# Designing a minibinder against a HIT family protein

The target is a HIT family protein from the Rhizobium/Agrobacterium group.

Target sequence: MNFEDDCIFCRITSRRSPALIVYESTHFICFFPIKPDVYGHILIVSRNHYPDLEHSPPDIGSDLFATVRTLFDRCRKRIQATGFNLLAANGTSAGQSVDHLHFHFLPRLDNDGLDAWPVFPSISPNLTELFELLSGQDGDA

Starting binder sequence: MSPEERRRLLREVERGYFEGFREILRKFREHGRKMRELVRRGGHKDPEALREIMEEYFEIMREYRRLHEEFERLRRALQ

Every structure here is a computed model, and every gain, loss or tie is a prediction rather than a measurement.

## 1. Binder position 25

Leu25, in the binder's first helix, only grazes the target's Leu20. Is leucine 25 to methionine an upgrade?

No, it is predicted to be more of a sidegrade. Methionine is also hydrophobic and makes the same glancing contact. The starting design remains the current lead.

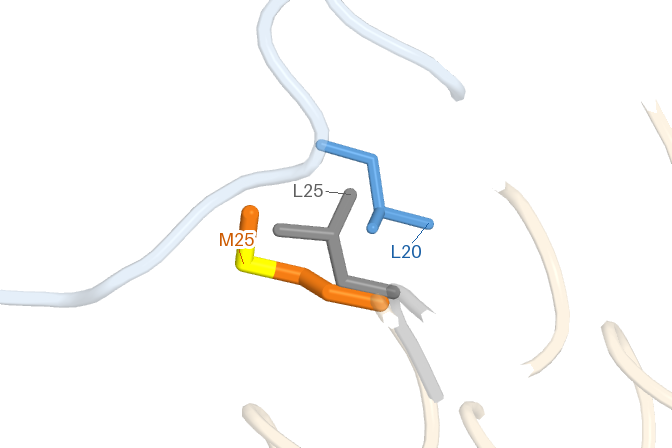
Leucine 25 to methionine beside the target's Leu20, with the old side chain gray, the new one orange and target residues blue. Only one of the repeated predictions is pictured each time, with dashes for its possible hydrogen bonds; some don't hold up in repeat predictions, and the text doesn't count them.

## 2. Binder position 18

Phe18, in the same helix, rests on the target's Pro18. Is phenylalanine 18 to tyrosine tolerated without loss of affinity?

Yes, with predicted affinity essentially unchanged. The ring still covers the proline, and the added hydroxyl finds no target partner. Phenylalanine stays.

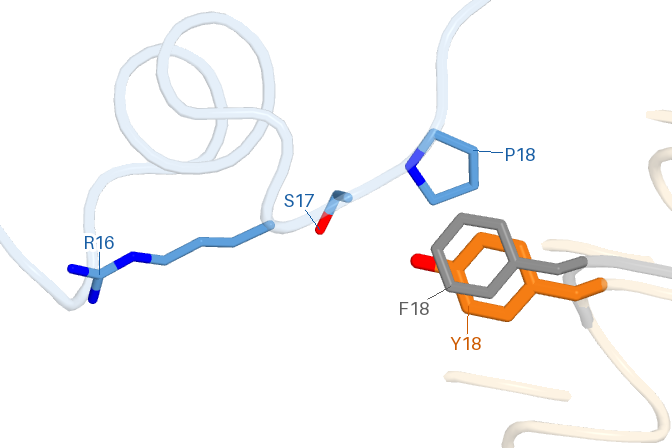
Phenylalanine 18 to tyrosine, with the target's Arg16, Ser17 and Pro18.

## 3. Binder position 17

Neighboring Tyr17 also leans on the target's Pro18. Would tyrosine 17 to tryptophan hurt the binder's grip?

No, modelled binding holds steady. Tryptophan meets the same proline, so its larger ring seems to add little. The substitution is set aside.

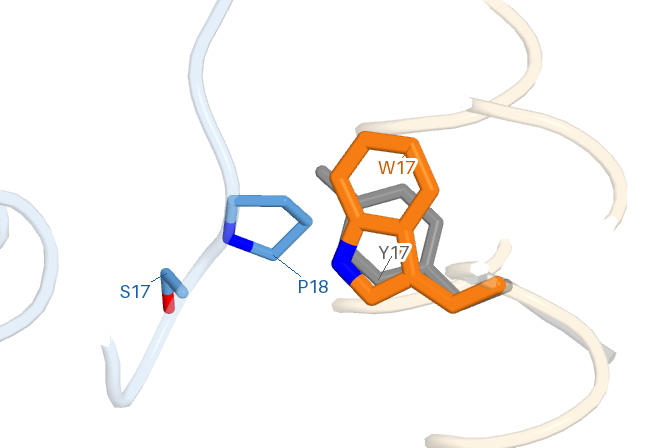
Tyrosine 17 to tryptophan, with the target's Ser17 and Pro18.

## 4. Binder position 35

Farther along the first helix, Met35 lies against the target's Tyr39. Does methionine 35 to phenylalanine hurt binding?

No, computed binding is about the same. The ring keeps that contact and reaches the target's Ile79, but the extra packing apparently is not enough to displace the current lead.

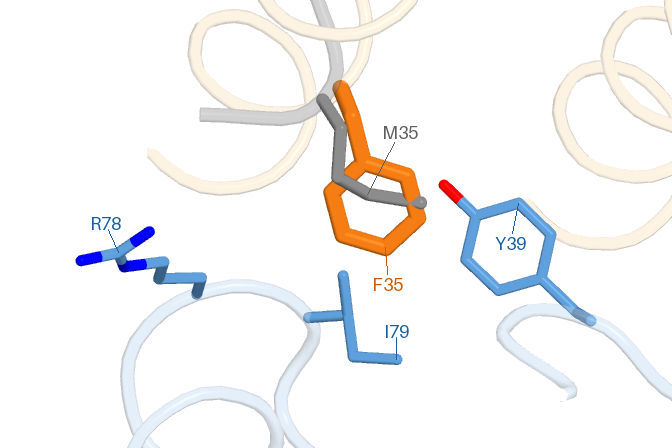
Methionine 35 to phenylalanine, with the target's Tyr39, Arg78 and Ile79.

## 5. Binder position 18

Phe18 offers the target's Pro18 an aromatic face. Is phenylalanine 18 to asparagine an upgrade?

No, the prediction is a tie. Small, polar asparagine has no lasting contact with the target, which suggests that this ring is dispensable. With nothing gained, phenylalanine is retained.

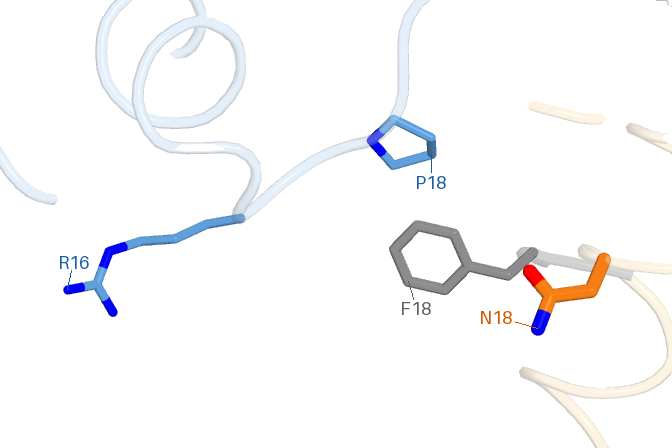
Phenylalanine 18 to asparagine, with the target's Arg16 and Pro18.

## 6. Binder position 39

Val39, late in the binder's first helix, touches the target's Gln80. Is valine 39 to threonine tolerated without loss of affinity?

Yes, expected affinity hardly moves. Threonine has nearly the same shape and sits against the glutamine without hydrogen bonding to it. Valine stays.

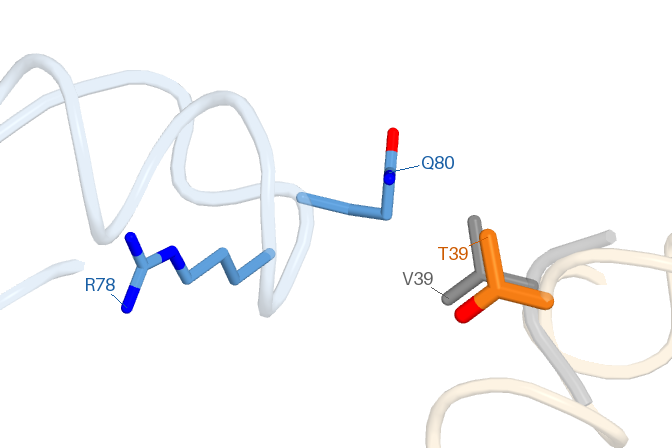
Valine 39 to threonine, with the target's Arg78 and Gln80.

## 7. Binder position 35

Met35 still rests against the target's Tyr39. Would methionine 35 to tyrosine hurt the binder's grip?

No, it is predicted to improve it, and this variant becomes the current lead. Tyr35 contacts the target's Tyr39 and Ile79 and hydrogen bonds to the Ile79 backbone. Elsewhere, the binder's Met61 picks up the target's Leu20 and Phe32. Phenylalanine at position 35 reached the same two residues without a gain, so the hydroxyl probably makes the difference.

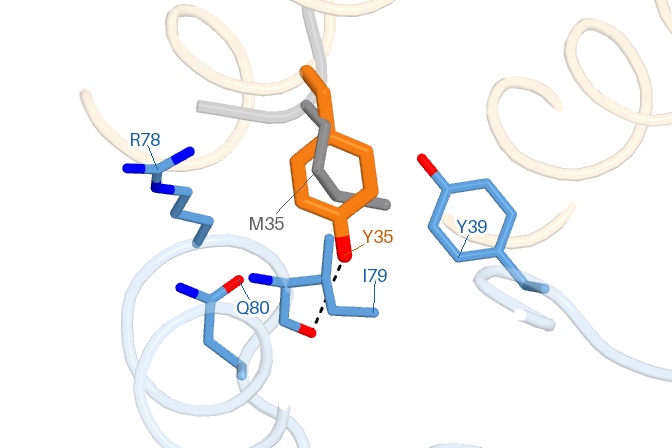
Methionine 35 to tyrosine, with the target's Tyr39, Arg78, Ile79 and Gln80.

## 8. Binder position 68

His68, in the binder's second helix, contacts the target's Ile34. Does histidine 68 to tyrosine hurt binding?

No, it helps in the model, and Tyr68 joins Tyr35 in the current lead. The new ring spans the target's Ile34 and Ile8. A larger, less polar side chain likely suits these two isoleucines, even though the binder's Tyr57 and Met61 lose touch with the target's Phe32.

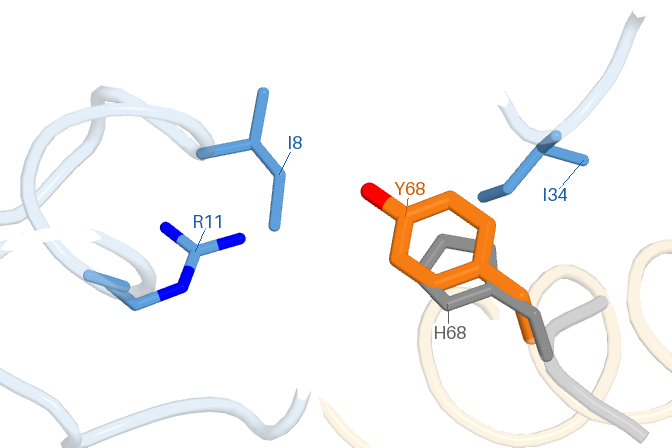
Histidine 68 to tyrosine, with the target's Ile8, Arg11 and Ile34.

## 9. Binder position 58

Phe58, in the second helix, covers the target's Pro36, Val38 and Tyr39. Is phenylalanine 58 to tyrosine an upgrade?

No, it computes as a sidegrade. Tyrosine keeps the first two contacts but trades packing against the target's Tyr39 for a hydrogen bond to its backbone. The effects may cancel, and phenylalanine stays.

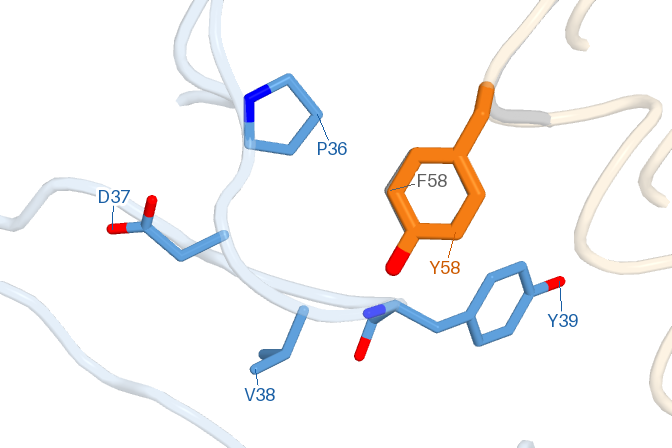
Phenylalanine 58 to tyrosine, with the target's Pro36, Asp37, Val38 and Tyr39.

## 10. Binder position 61

One turn on, Met61 lies against the target's Ile34 and Pro36. Is methionine 61 to valine tolerated without loss of affinity?

No, predicted affinity falls sharply, and the substitution is rejected. Valine reaches only Pro36, and the binder's Tyr57 loses its contact with that proline. The shorter side chain probably leaves a gap against this hydrophobic loop, and its branching is also less favorable in a helix.

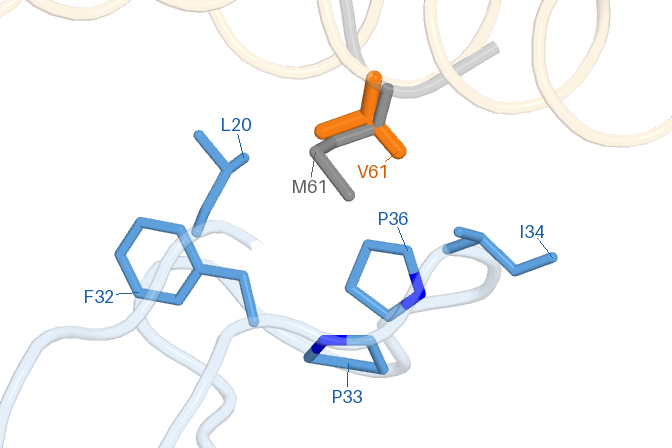
Methionine 61 to valine, with the target's Leu20, Phe32, Pro33, Ile34 and Pro36.

## 11. Binder position 18

In the current lead, Phe18 still sits on the target's Pro18. Would phenylalanine 18 to glutamate hurt the binder's grip?

Yes, it is expected to weaken binding, so phenylalanine remains. Glutamate makes no stable target contact, but neither did asparagine, which tied in an earlier design. Lost packing alone therefore does not explain the drop, and the negative charge may be responsible.

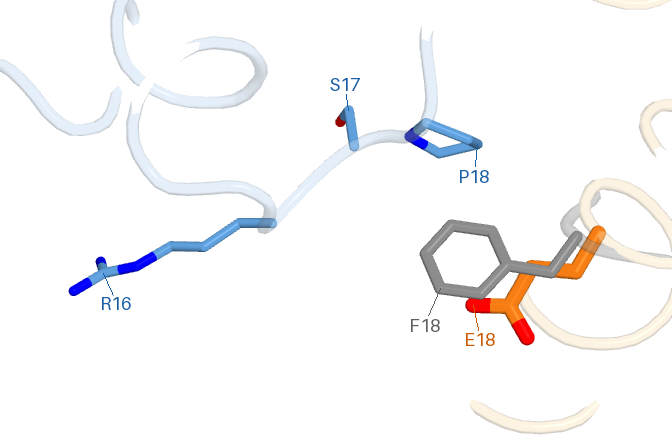
Phenylalanine 18 to glutamate, with the target's Arg16, Ser17 and Pro18.

## 12. Binder position 28

Phe28, in the first helix, meets the target's Leu20 and Phe32. Does phenylalanine 28 to histidine hurt binding?

No, it is predicted to help, and His28 enters the current lead. The smaller, more polar ring touches the same two residues, while the binder's Tyr35 loses its hydrogen bond to the target's Ile79. The contacts do not account for this gain.

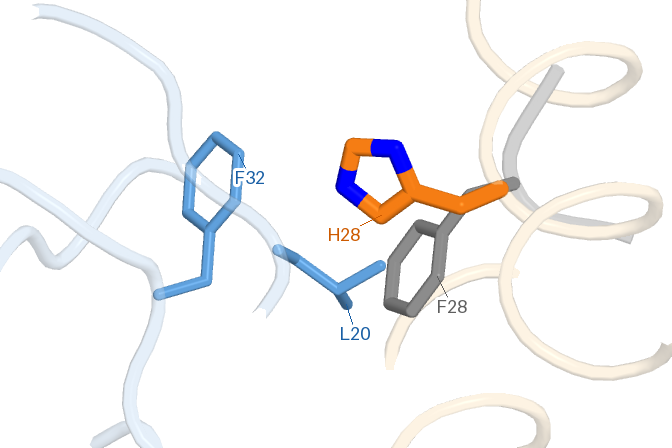
Phenylalanine 28 to histidine, with the target's Leu20 and Phe32.

## 13. Binder position 25

Leu25 now rests against the target's Leu20. Is leucine 25 to glutamate an upgrade?

No, the two are level in the model, and leucine stays. Glutamate keeps the contact, perhaps using its carbon stem while the charge faces water.

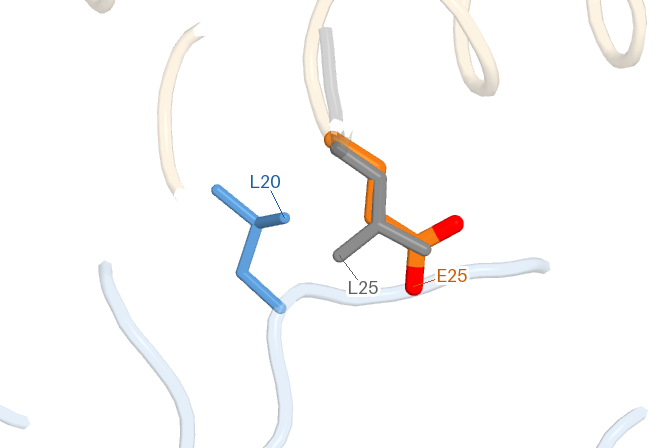
Leucine 25 to glutamate, with the target's Leu20.

## 14. Binder position 50

Leu50, early in the second helix, has no consistent target contact. Is leucine 50 to arginine tolerated without loss of affinity?

Yes, computed affinity is about the same. Arginine brushes the target's Leu109, and the binder's Tyr35 gains a hydrogen bond to the target's Gln80. Neither seems to count for much, so the current lead stands.

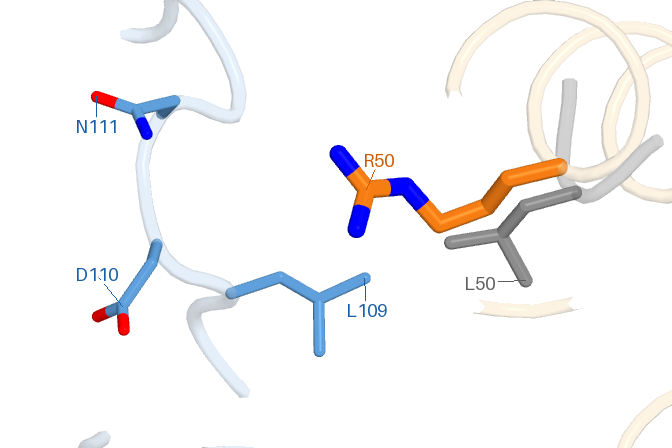
Leucine 50 to arginine, with the target's Leu109, Asp110 and Asn111.

## 15. Binder position 38

Leu38, in the first helix, does not engage the target. Would leucine 38 to phenylalanine hurt the binder's grip?

No, predicted binding holds steady. The ring finds no target partner either, presumably because it lies too far away, and is not adopted.

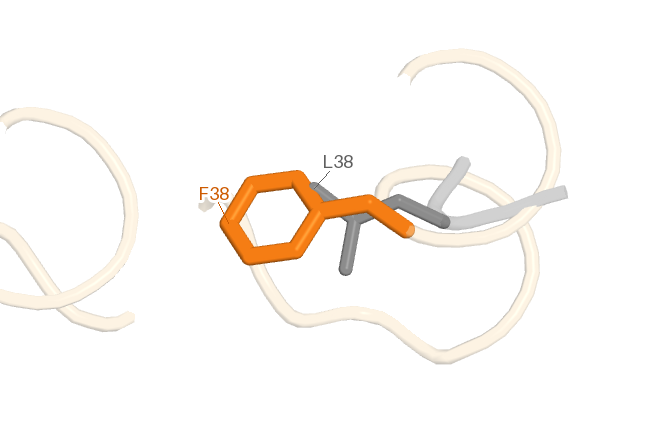
Leucine 38 to phenylalanine, with no target residue near enough to show.

## 16. Binder position 77

Ala77, near the end of the second helix, is also clear of the target. Does alanine 77 to glutamate hurt binding?

No, modelled binding is essentially unchanged. Glutamate likewise makes no contact and probably sits in solvent. Alanine stays.

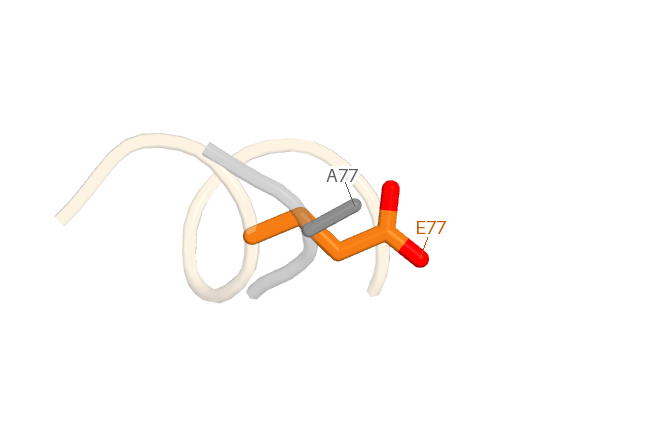
Alanine 77 to glutamate, with no target residue near enough to show.

## What this target wants from a binder

The best design comes from trial 12 and carries methionine 35 to tyrosine, histidine 68 to tyrosine and phenylalanine 28 to histidine. It is predicted to bind far better than the start, with a confidently modelled interface.

Final binder sequence: MSPEERRRLLREVERGYFEGFREILRKHREHGRKYRELVRRGGHKDPEALREIMEEYFEIMREYRRLYEEFERLRRALQ

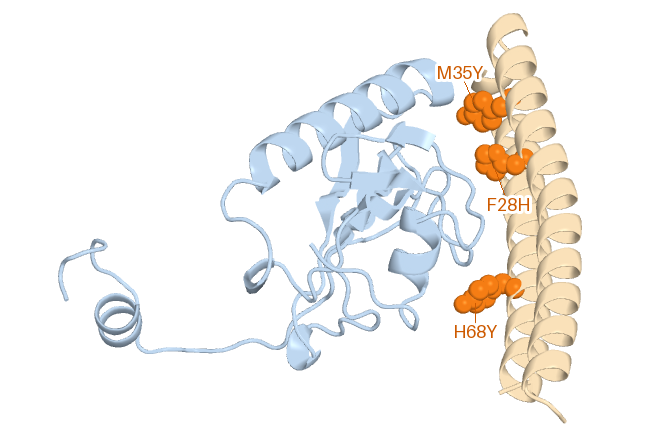
The final complex, with the target pale blue, the binder pale orange and the substituted side chains as orange spheres.

The predictions favor covering the target's hydrophobic loop residues with rings and long nonpolar side chains. In the binder's second helix, they favor methionine at 61, which ends up against the target's Leu20 and Pro36, and tyrosine at 68 across Ile8 and Ile34. Phenylalanine or tyrosine serves at 58, over the target's Pro36 and Val38.

In the first helix, they favor histidine at 28 against the target's Leu20 and Phe32, and tyrosine at 35 against Tyr39 and Ile79, although its backbone hydrogen bond does not persist. The binder's Phe21, His31, Tyr57 and Tyr64 also line the interface but are untested.

Binder positions 17, 25, 38, 39, 50 and 77 accept the substitutions tried without benefit, and an extra contact does not guarantee a gain. The predictions argue against glutamate at 18 and, most strongly, against shortening Met61 to valine.